Researcher: This site on an archaeal ribonucleoprotein mixes exposed aromatic and aliphatic side chains with arginines and small polar groups. How does an antibody Fv cover the greasy parts while still giving the polar ones partners?

The target sequence is: MEPSRKPLNMLARQLNSYISVMLKNGVEYKGTMIHCDSYMNVILDKASEHYNGELIANYGQILVRGNNILYIILDATRKK

The starting Fv is: VH: QVQLQESGAEVMKPGASVKISCKATGYTFTDYFIEWMKQRPGGGLEYIGEIAPDTGRAYYNEKFKGKATFTADTSSNTAYMQLSSLTSEDSAVYYCARPDMEDSYWGQGTTLTVSS VL: DIELTQSPATLSVTPGDSVSLSCRASQSIFDDLHWYQQKSHEPPRLLIKYASTLASGIPSRFSGSGSGTDFTLSINSVETEDFGMYFCGQVYILPRTFGGGTKLEIK

Backbone model:
């Protein structure tokens, strides 16, 4: 819950960076963040879906709803 | 306490430009987006767009591209919206707001009247 | 753009009545819907966030329900300070969009 309280300016600084987004349901999306807004909605480009560390699927662009986000990992540039 | 203070009412002629200000106090200005909304008589609310003050990055509703331009001055904690090429369709109350997932804070509104 | 359709346009009620206001989205927005109250000459005030969560400081007589495309704001036992305009707004996809509003007025 604490990552969801972080100021939104951290996300704006990470535009066009590779990030990892953990959802409340245990799904993780990784991709290049090409959009973020005031409600923590993000669009990931070249996104991959992971569950329990396992790659499940690849996507082009996806919208991740801010209300579903448990936390965001901003130091995800070392991983795909 | 979070407060957004907008500039005062404006009466403008068609073809002019106006710059509306939104001064933020009570929080760290660069930590949140600032949204802009338009409300015409009859009550309808329209989203104009939003700006991230620390980067200057903005999103504009397609309906307002070319009409509205956002800036932010982090030294004065003030967001600005410029409206260009004014017409009577621009007569409205304009709000700035600081949304987040927990709360939403709005300025008091700036009334713009465009008439000959 | 996602259209939000509010109904009815006007509700005329007596204090103490219970009412429900409808907001319908043109496509699923999950629960990414906020409700706002606006009194004359005031900015909008957040009432309900994410379809069903009361915003800070909002009385418990207000409640929200729904998901997907159909949403309801309920006021249990309307008080005199509740008269005014009510808007729904979606926070799912930019651009943000709002319903046309429901006016709650004294009968």
């Amino acid at each position: 819950m604490e990552p969801s309280r972080k100021p939104l300016n951290m996300l704006a600084r990470q535009l066009n960076s590779y990030i990892s987004v953990m959802l409340k349901n245990g799904v993780e999306y990784k991709g290049t963040m090409i959009h973020c807004d005031s409600y923590m909605n993000v669009i990931l480009d070249k996104a991959s879906e992971h569950y329990n560390g396992e790659l499940i699927a690849n996507y082009g662009q996806i919208l991740v709803r801010g209300n579903n986000i448990l936390y965001i990992i901003l130091d995800a540039t070392r991983k795909k | 306490q979070v407060q957004l203070q907008e500039s005062g009412a404006e009466v403008m002629k068609p073809g002019a430009s106006v710059k509306i200000s939104c001064k933020a106090t009570g929080y760290t200005f660069t930590d949140y987006f600032i949204e802009w909304m338009k409300q015409r008589p009859g009550g309808g609310l329209e989203y104009i767009g939003e700006i991230a003050p620390d980067t200057g990055r903005a999103y504009y509703n397609e309906k307002f591209k070319g009409k509205a331009t956002f800036t932010a001055d982090t030294s004065s904690n003030t967001a600005y919206m410029q409206l260009s090429s004014l017409t009577s369709e621009d007569s409205a109350v304009y709000y700035c707001a600081r949304p987040d997932m927990e709360d939403s804070y709005w300025g008091q509104g700036t009334t713009l009247t465009v008439s000959s | 753009d996602i259209e939000l359709t509010q109904s009815p346009a006007t509700l005329s009620v007596t204090p103490g009545d219970s009412v429900s206001l409808s907001c319908r989205a043109s496509q699923s927005i999950f629960d990414d819907l906020h409700w706002y109250q606006q009194k004359s000459h005031e900015p909008p005030r957040l009432l309900i966030k994410y379809a069903s969560t009361l915003a800070s400081g909002i009385p418990s007589r207000f409640s929200g329900s729904g998901s997907g495309t159909d949403f309801t704001l309920s006021i249990n036992s309307v008080e005199t300070e509740d008269f005014g305009m009510y808007f729904c707004g979606q926070v799912y996809i930019l651009p943000r969009t709002f319903g046309g509003g429901t006016k709650l007025e004294i009968k």

Modeller: The structures are computed, and every verdict on binding comes from a prediction of the interface, never a measurement. H: and L: mark the binder's heavy and light chains, each numbered sequentially, and unprefixed residues are the target's. Initially, the heavy chain covers L8, N9, R13 and S38, the light chain covers L63, R65 and N67, and both meet at Y39.

Researcher: Evaluate the effect of H:F33A+L:Y50H on affinity.

Modeller: Predicted affinity falls sharply. H:F33 in CDR-H1 lies against L8, D37 and S38, and L:Y50 in CDR-L2 against N67. The variant cannot be placed reliably, so its contacts are unknown. Shrinking both aromatic side chains plausibly removes too much packing.

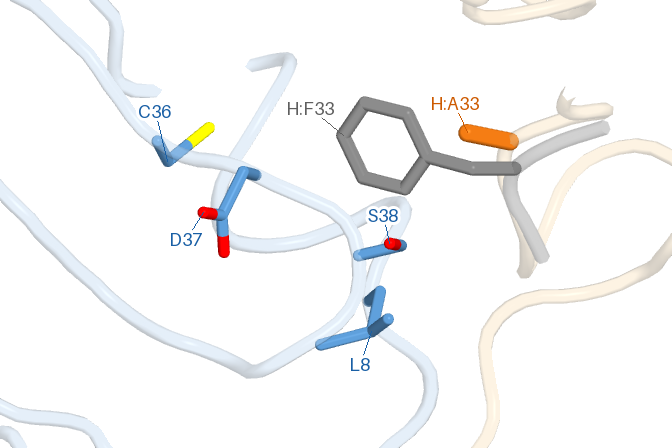
H:F33A overlaid on the earlier pose near L8, D37 and S38, with the old side chain gray, the new one orange and target residues blue. Dashes in these pictures mark polar contacts in a single prediction; the text goes by what most predictions agree on, which may be fewer bonds.

Researcher: What does L:H34K+L:Y92Q do to the interaction?

Modeller: It is predicted to loosen it. L:H34 in CDR-L1 only grazes Y39, whereas lysine contacts and hydrogen-bonds to it, but L:R96 loses its own bond to Y39. In CDR-L3, L:Q92 trades tyrosine's contacts with L63 and R65 for a backbone hydrogen bond to N41. The new bonds apparently fail to repay the losses.

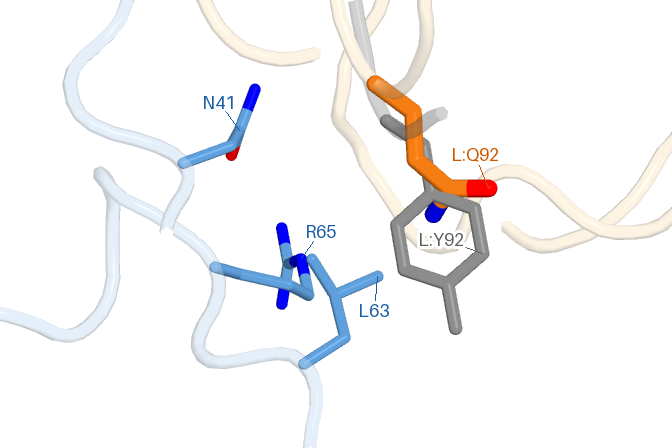
L:Y92Q beside N41, L63 and R65.

Researcher: Is complex formation favoured or disfavoured by L:Y50L+L:L94A?

Modeller: Strongly disfavoured, in the prediction, with no dependable binding geometry. Leucine replaces the ring against N67, and alanine shortens the CDR-L3 side chain resting on D37. Either could cost surface fit.

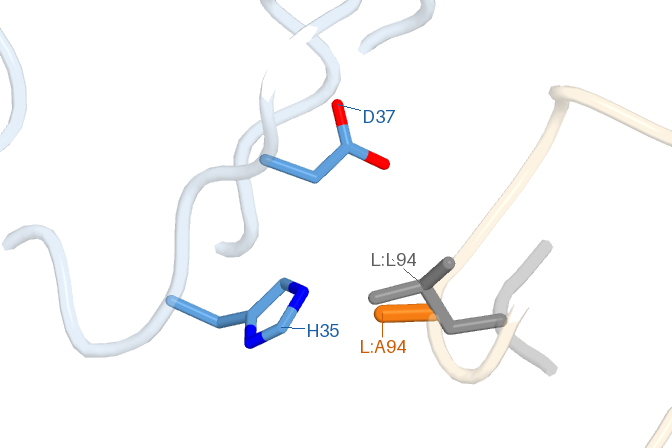
L:L94A near H35 and D37.

Researcher: Is H:P99N+L:Y92S predicted to be the better binder?

Modeller: No, it is predicted to be comparable. Asparagine keeps proline's contact with Y39 from CDR-H3. Serine gives up L63 and R65 and merely brushes N41. The L:Y92 ring may therefore be dispensable, unless H:N99 compensates for its loss.

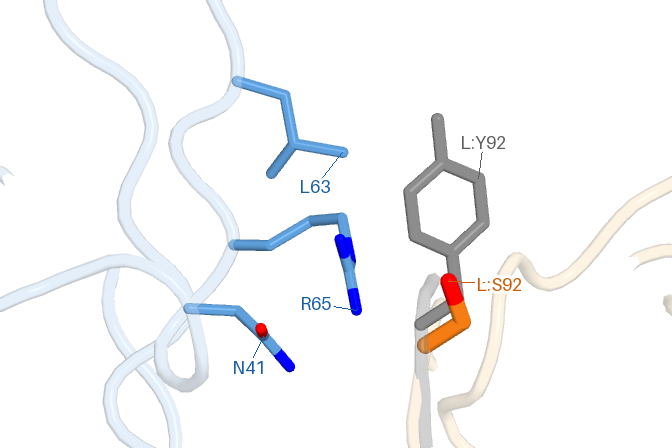
L:Y92S with N41, L63 and R65.

Researcher: Relative to the incumbent, would H:T30N+L:F30S raise or lower binding?

Modeller: Lower it, the prediction says. In CDR-H1, H:N30 turns a marginal contact with N9 into a backbone hydrogen bond. In CDR-L1, L:S30 still touches R65 and adds a hydrogen bond. However, H:D54 loses its packing against N9, and L:Y92 leaves L63. A ring may suit arginine's flat guanidinium group better than a small hydroxyl does.

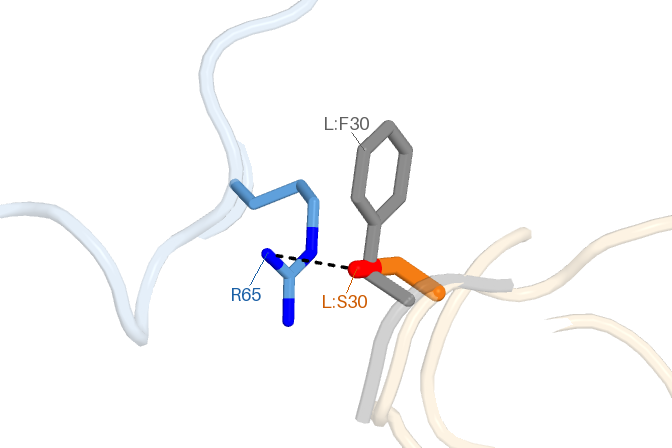
L:F30S next to R65.

Researcher: How does L:D32E+L:Y92F affect affinity?

Modeller: Computed affinity drops steeply, and the binder has no trustworthy placement. L:D32 in CDR-L1 forms a salt bridge with R65, while L:Y92 lies against L63 and R65. Since serine is tolerated at L:92 in another pairing, I suspect the longer glutamate misplaces the charge, though it is not tested alone.

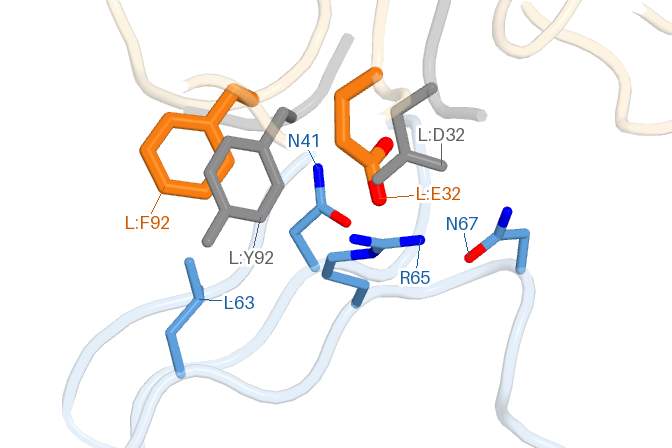
L:D32E and L:Y92F among N41, L63, R65 and N67.

Researcher: Say what H:R57T+L:F30Y does to the interaction.

Modeller: Nothing notable; it is predicted to hold. Threonine in CDR-H2 touches L15 as arginine does, so that contact seems not to need a charge. Tyrosine keeps a ring against R65. The starting design remains the incumbent.

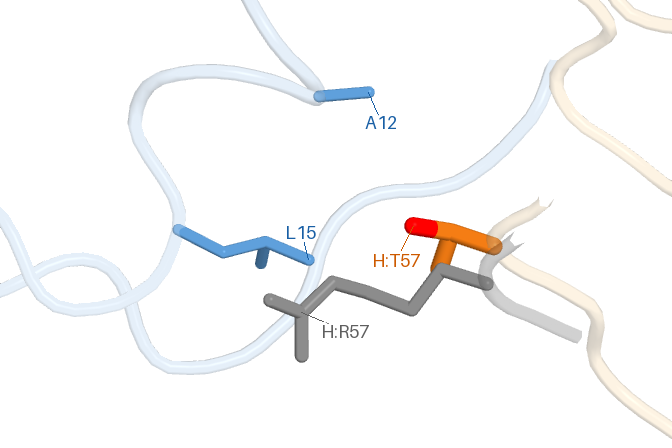
H:R57T near A12 and L15.

Researcher: Does H:D54I+L:V91L favour complex formation?

Modeller: It is predicted to disfavour it heavily, leaving no credible pose. H:D54 in CDR-H2 touches N9 and forms a salt bridge with R13, which isoleucine cannot do. L:V91 in CDR-L3 sits against Y39 with a backbone hydrogen bond to N41, and leucine may crowd that spot.

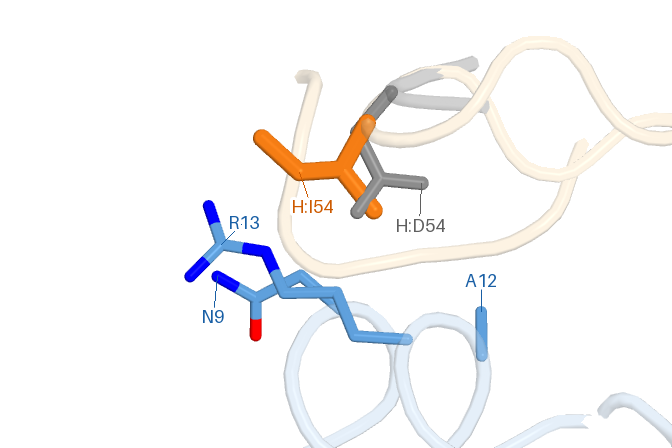
H:D54I beside N9, A12 and R13.

Researcher: Is H:D31A+L:F30Y expected to bind better?

Modeller: No, about equally in the prediction. In CDR-H1, H:A31 retains aspartate's contact with P7 and its hydrogen bonds to L8 and N9. Those run backbone to backbone, which probably explains why the carboxylate is expendable. L:Y30 again rests against R65, and H:E50 gains packing against S38.

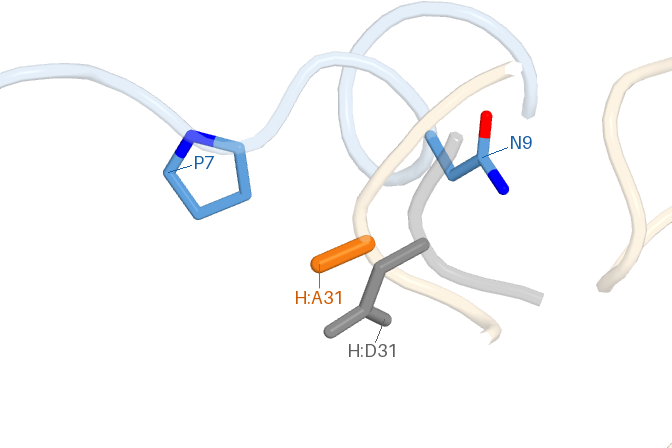
H:D31A with P7 and N9.

Researcher: Would L:Y50V+L:R96D raise or lower binding?

Modeller: Lower it greatly, by the prediction, and the arrangement of the complex becomes uncertain. Valine removes the ring at N67. L:R96 in CDR-L3 both lies against Y39 and hydrogen-bonds to it, and a short, oppositely charged aspartate is unlikely to do that job.

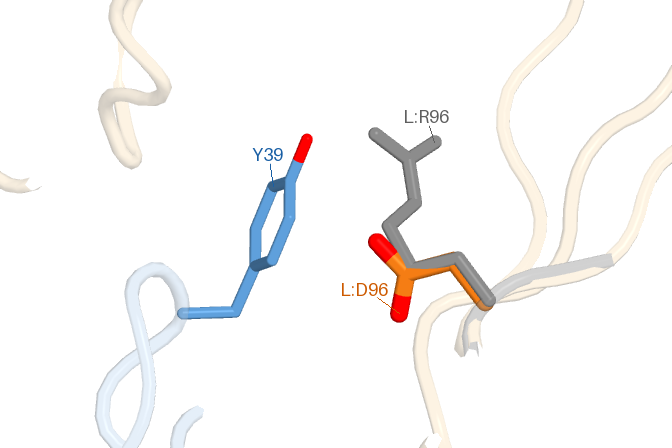
L:R96D overlaid on the earlier pose near Y39.

Researcher: Evaluate H:T30Y+L:L94F for affinity.

Modeller: Predicted affinity decreases. H:Y30 gains a backbone hydrogen bond to N9, and H:Y59 picks up H35. But L:F94 loses leucine's contact with D37 and only skims H35. With the alanine result, this hints that leucine is the size that fits, although both substitutions come with another mutation.

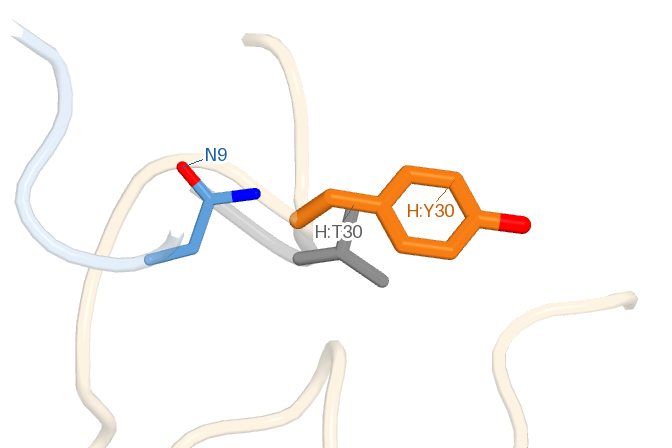
H:T30Y next to N9.

Researcher: What happens to the interaction with H:T55G+L:Y50N?

Modeller: It is predicted to loosen severely, with no reliable structure to inspect. Glycine removes the CDR-H2 side chain touching R13, and asparagine replaces the ring at N67. Every L:Y50 replacement so far accompanies a large predicted loss, which suggests the tyrosine matters without isolating it.

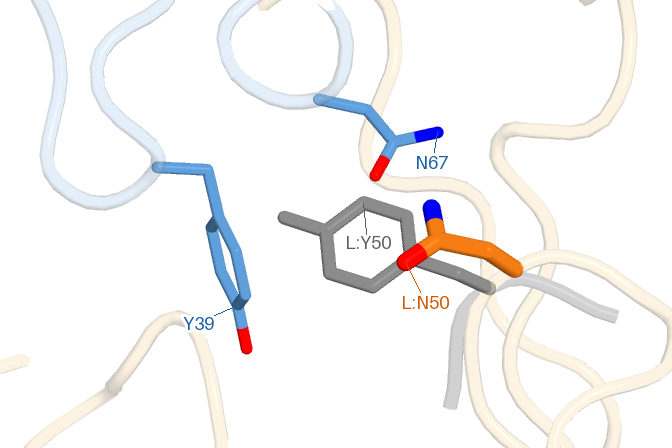
L:Y50N near Y39 and N67.

Researcher: Is complex formation helped or hindered by L:F30G+L:R96H?

Modeller: Greatly hindered, in the prediction, and no convincing pose emerges. Glycine leaves no side chain to cover R65. Histidine lacks the reach and steady positive charge that arginine brings alongside Y39. Either loss could be responsible.

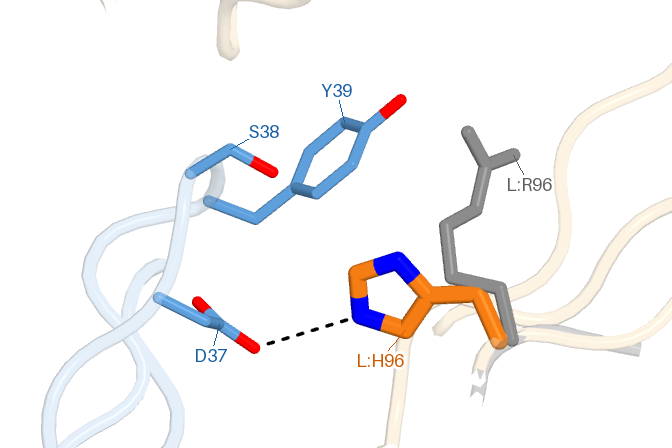
L:R96H with D37, S38 and Y39.

Researcher: Is H:T30I+L:V91S predicted to be the better binder?

Modeller: Yes, it is predicted better and becomes the incumbent. H:I30 grazes R13 where threonine grazes N9. L:S91 preserves valine's contact with Y39 and backbone hydrogen bond to N41. H:D31 actually loses its P7 contact and its backbone bond to L8, so the contacts do not explain the gain. A smaller residue may simply sit more easily beside Y39.

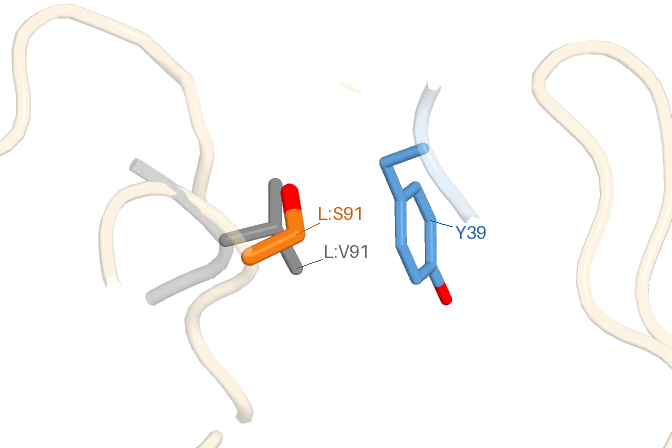
L:V91S beside Y39.

Researcher: Against that incumbent, would H:D31W+H:P99N raise or lower binding?

Modeller: Raise it, the prediction says, so both mutations carry forward. Where H:D31 now only brushes L8, tryptophan restores the P7 contact and the backbone bonds to L8 and N9. H:N99 keeps Y39 and replaces proline's packing against S38 with a backbone hydrogen bond. Meanwhile, A12 passes from H:T55 to H:F33. A broad indole plausibly steadies the loop against P7, but the credit cannot be divided.

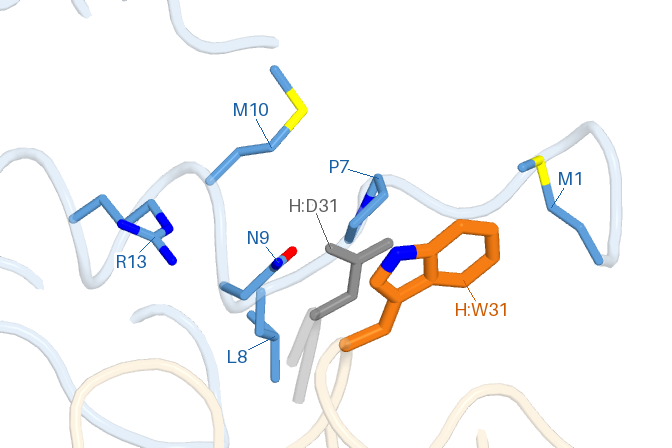
H:D31W among P7, L8, N9 and neighbouring target residues.

Researcher: What is the effect of H:A52Q+L:F30Y on affinity?

Modeller: Predicted affinity increases, making this the incumbent. In CDR-H2, alanine scarcely reaches A12, while glutamine lies against both N9 and A12 on the target's helix. H:T55 regains A12 as H:F33 releases it, and L:Y30 keeps the R65 contact. Because L:F30Y appears in earlier neutral pairs, glutamine's added reach is the likelier cause, though that is an inference.

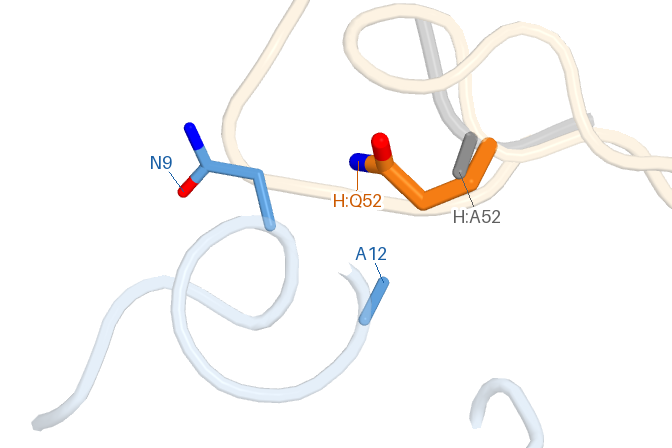
H:A52Q with N9 and A12.

Researcher: Say what H:D100P+L:S91R does to the interaction.

Modeller: It is predicted to weaken it drastically, and the binder's position is unresolved. H:D100 has only glancing contacts with L8, S38 and Y39, but proline could distort CDR-H3. Arginine puts bulk and charge where serine fits against Y39, echoing the possible crowding by leucine. The incumbent stays.

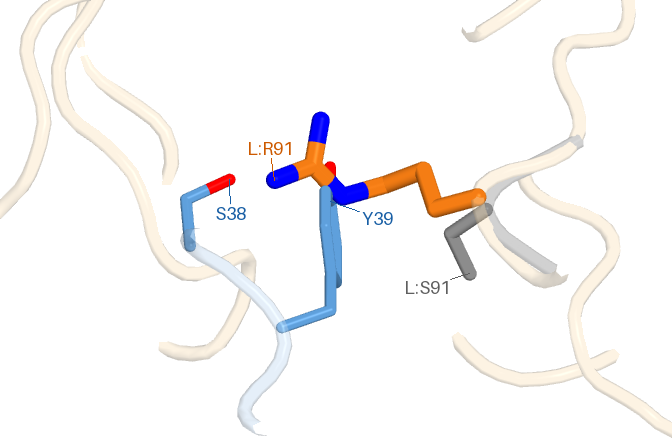
L:S91R overlaid on the earlier pose near S38 and Y39.

Researcher: Which design comes out best overall?

Modeller: The one carrying H:T30I+H:D31W+H:A52Q+H:P99N+L:F30Y+L:V91S. It is predicted to bind far better than the start, with a confidently modelled interface.

Its sequence is: VH: QVQLQESGAEVMKPGASVKISCKATGYTFIWYFIEWMKQRPGGGLEYIGEIQPDTGRAYYNEKFKGKATFTADTSSNTAYMQLSSLTSEDSAVYYCARNDMEDSYWGQGTTLTVSS VL: DIELTQSPATLSVTPGDSVSLSCRASQSIYDDLHWYQQKSHEPPRLLIKYASTLASGIPSRFSGSGSGTDFTLSINSVETEDFGMYFCGQSYILPRTFGGGTKLEIK

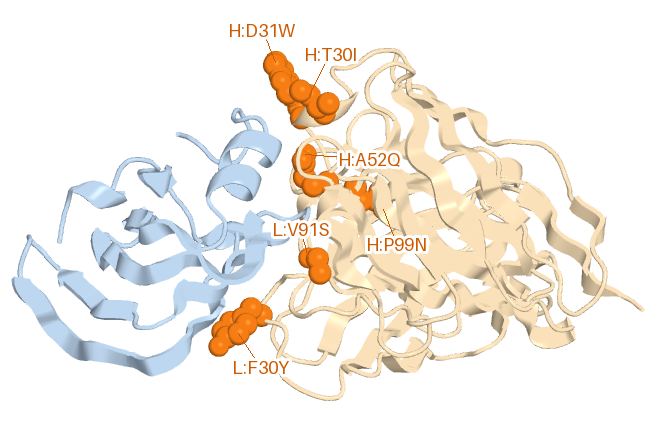
The whole final complex, with the target pale blue, the binder pale orange and side chains that differ from the start as orange spheres.

Researcher: So what does this target want from a binder?

Modeller: The predictions favour a close fit around S38 and Y39. H:E35 and H:E50 hydrogen-bond to S38, H:N99 adds a backbone bond, and H:F33 lies alongside. Y39 is enclosed by H:N99, H:M101, L:H34, a small residue at L:91 and the long arginine at L:96.

They also favour aspartates opposite the target's arginines: H:D54 for R13, and L:D31 and L:D32 for R65. Aromatic rings suit L:30 against R65 and L:50 against N67, and leucine suits L:94 against D37. Near P7, N9 and A12, the preferred design has tryptophan at H:31 with its backbone bonds intact and glutamine at H:52. H:57 appears more forgiving.

Every round pairs mutations, so these single-position preferences are inferred. With that caution, the predictions argue against enlarging L:91, replacing L:R96, disturbing the salt bridges, or giving up the rings at H:33, L:30 and L:50, even where a smaller side chain offers a new hydrogen bond.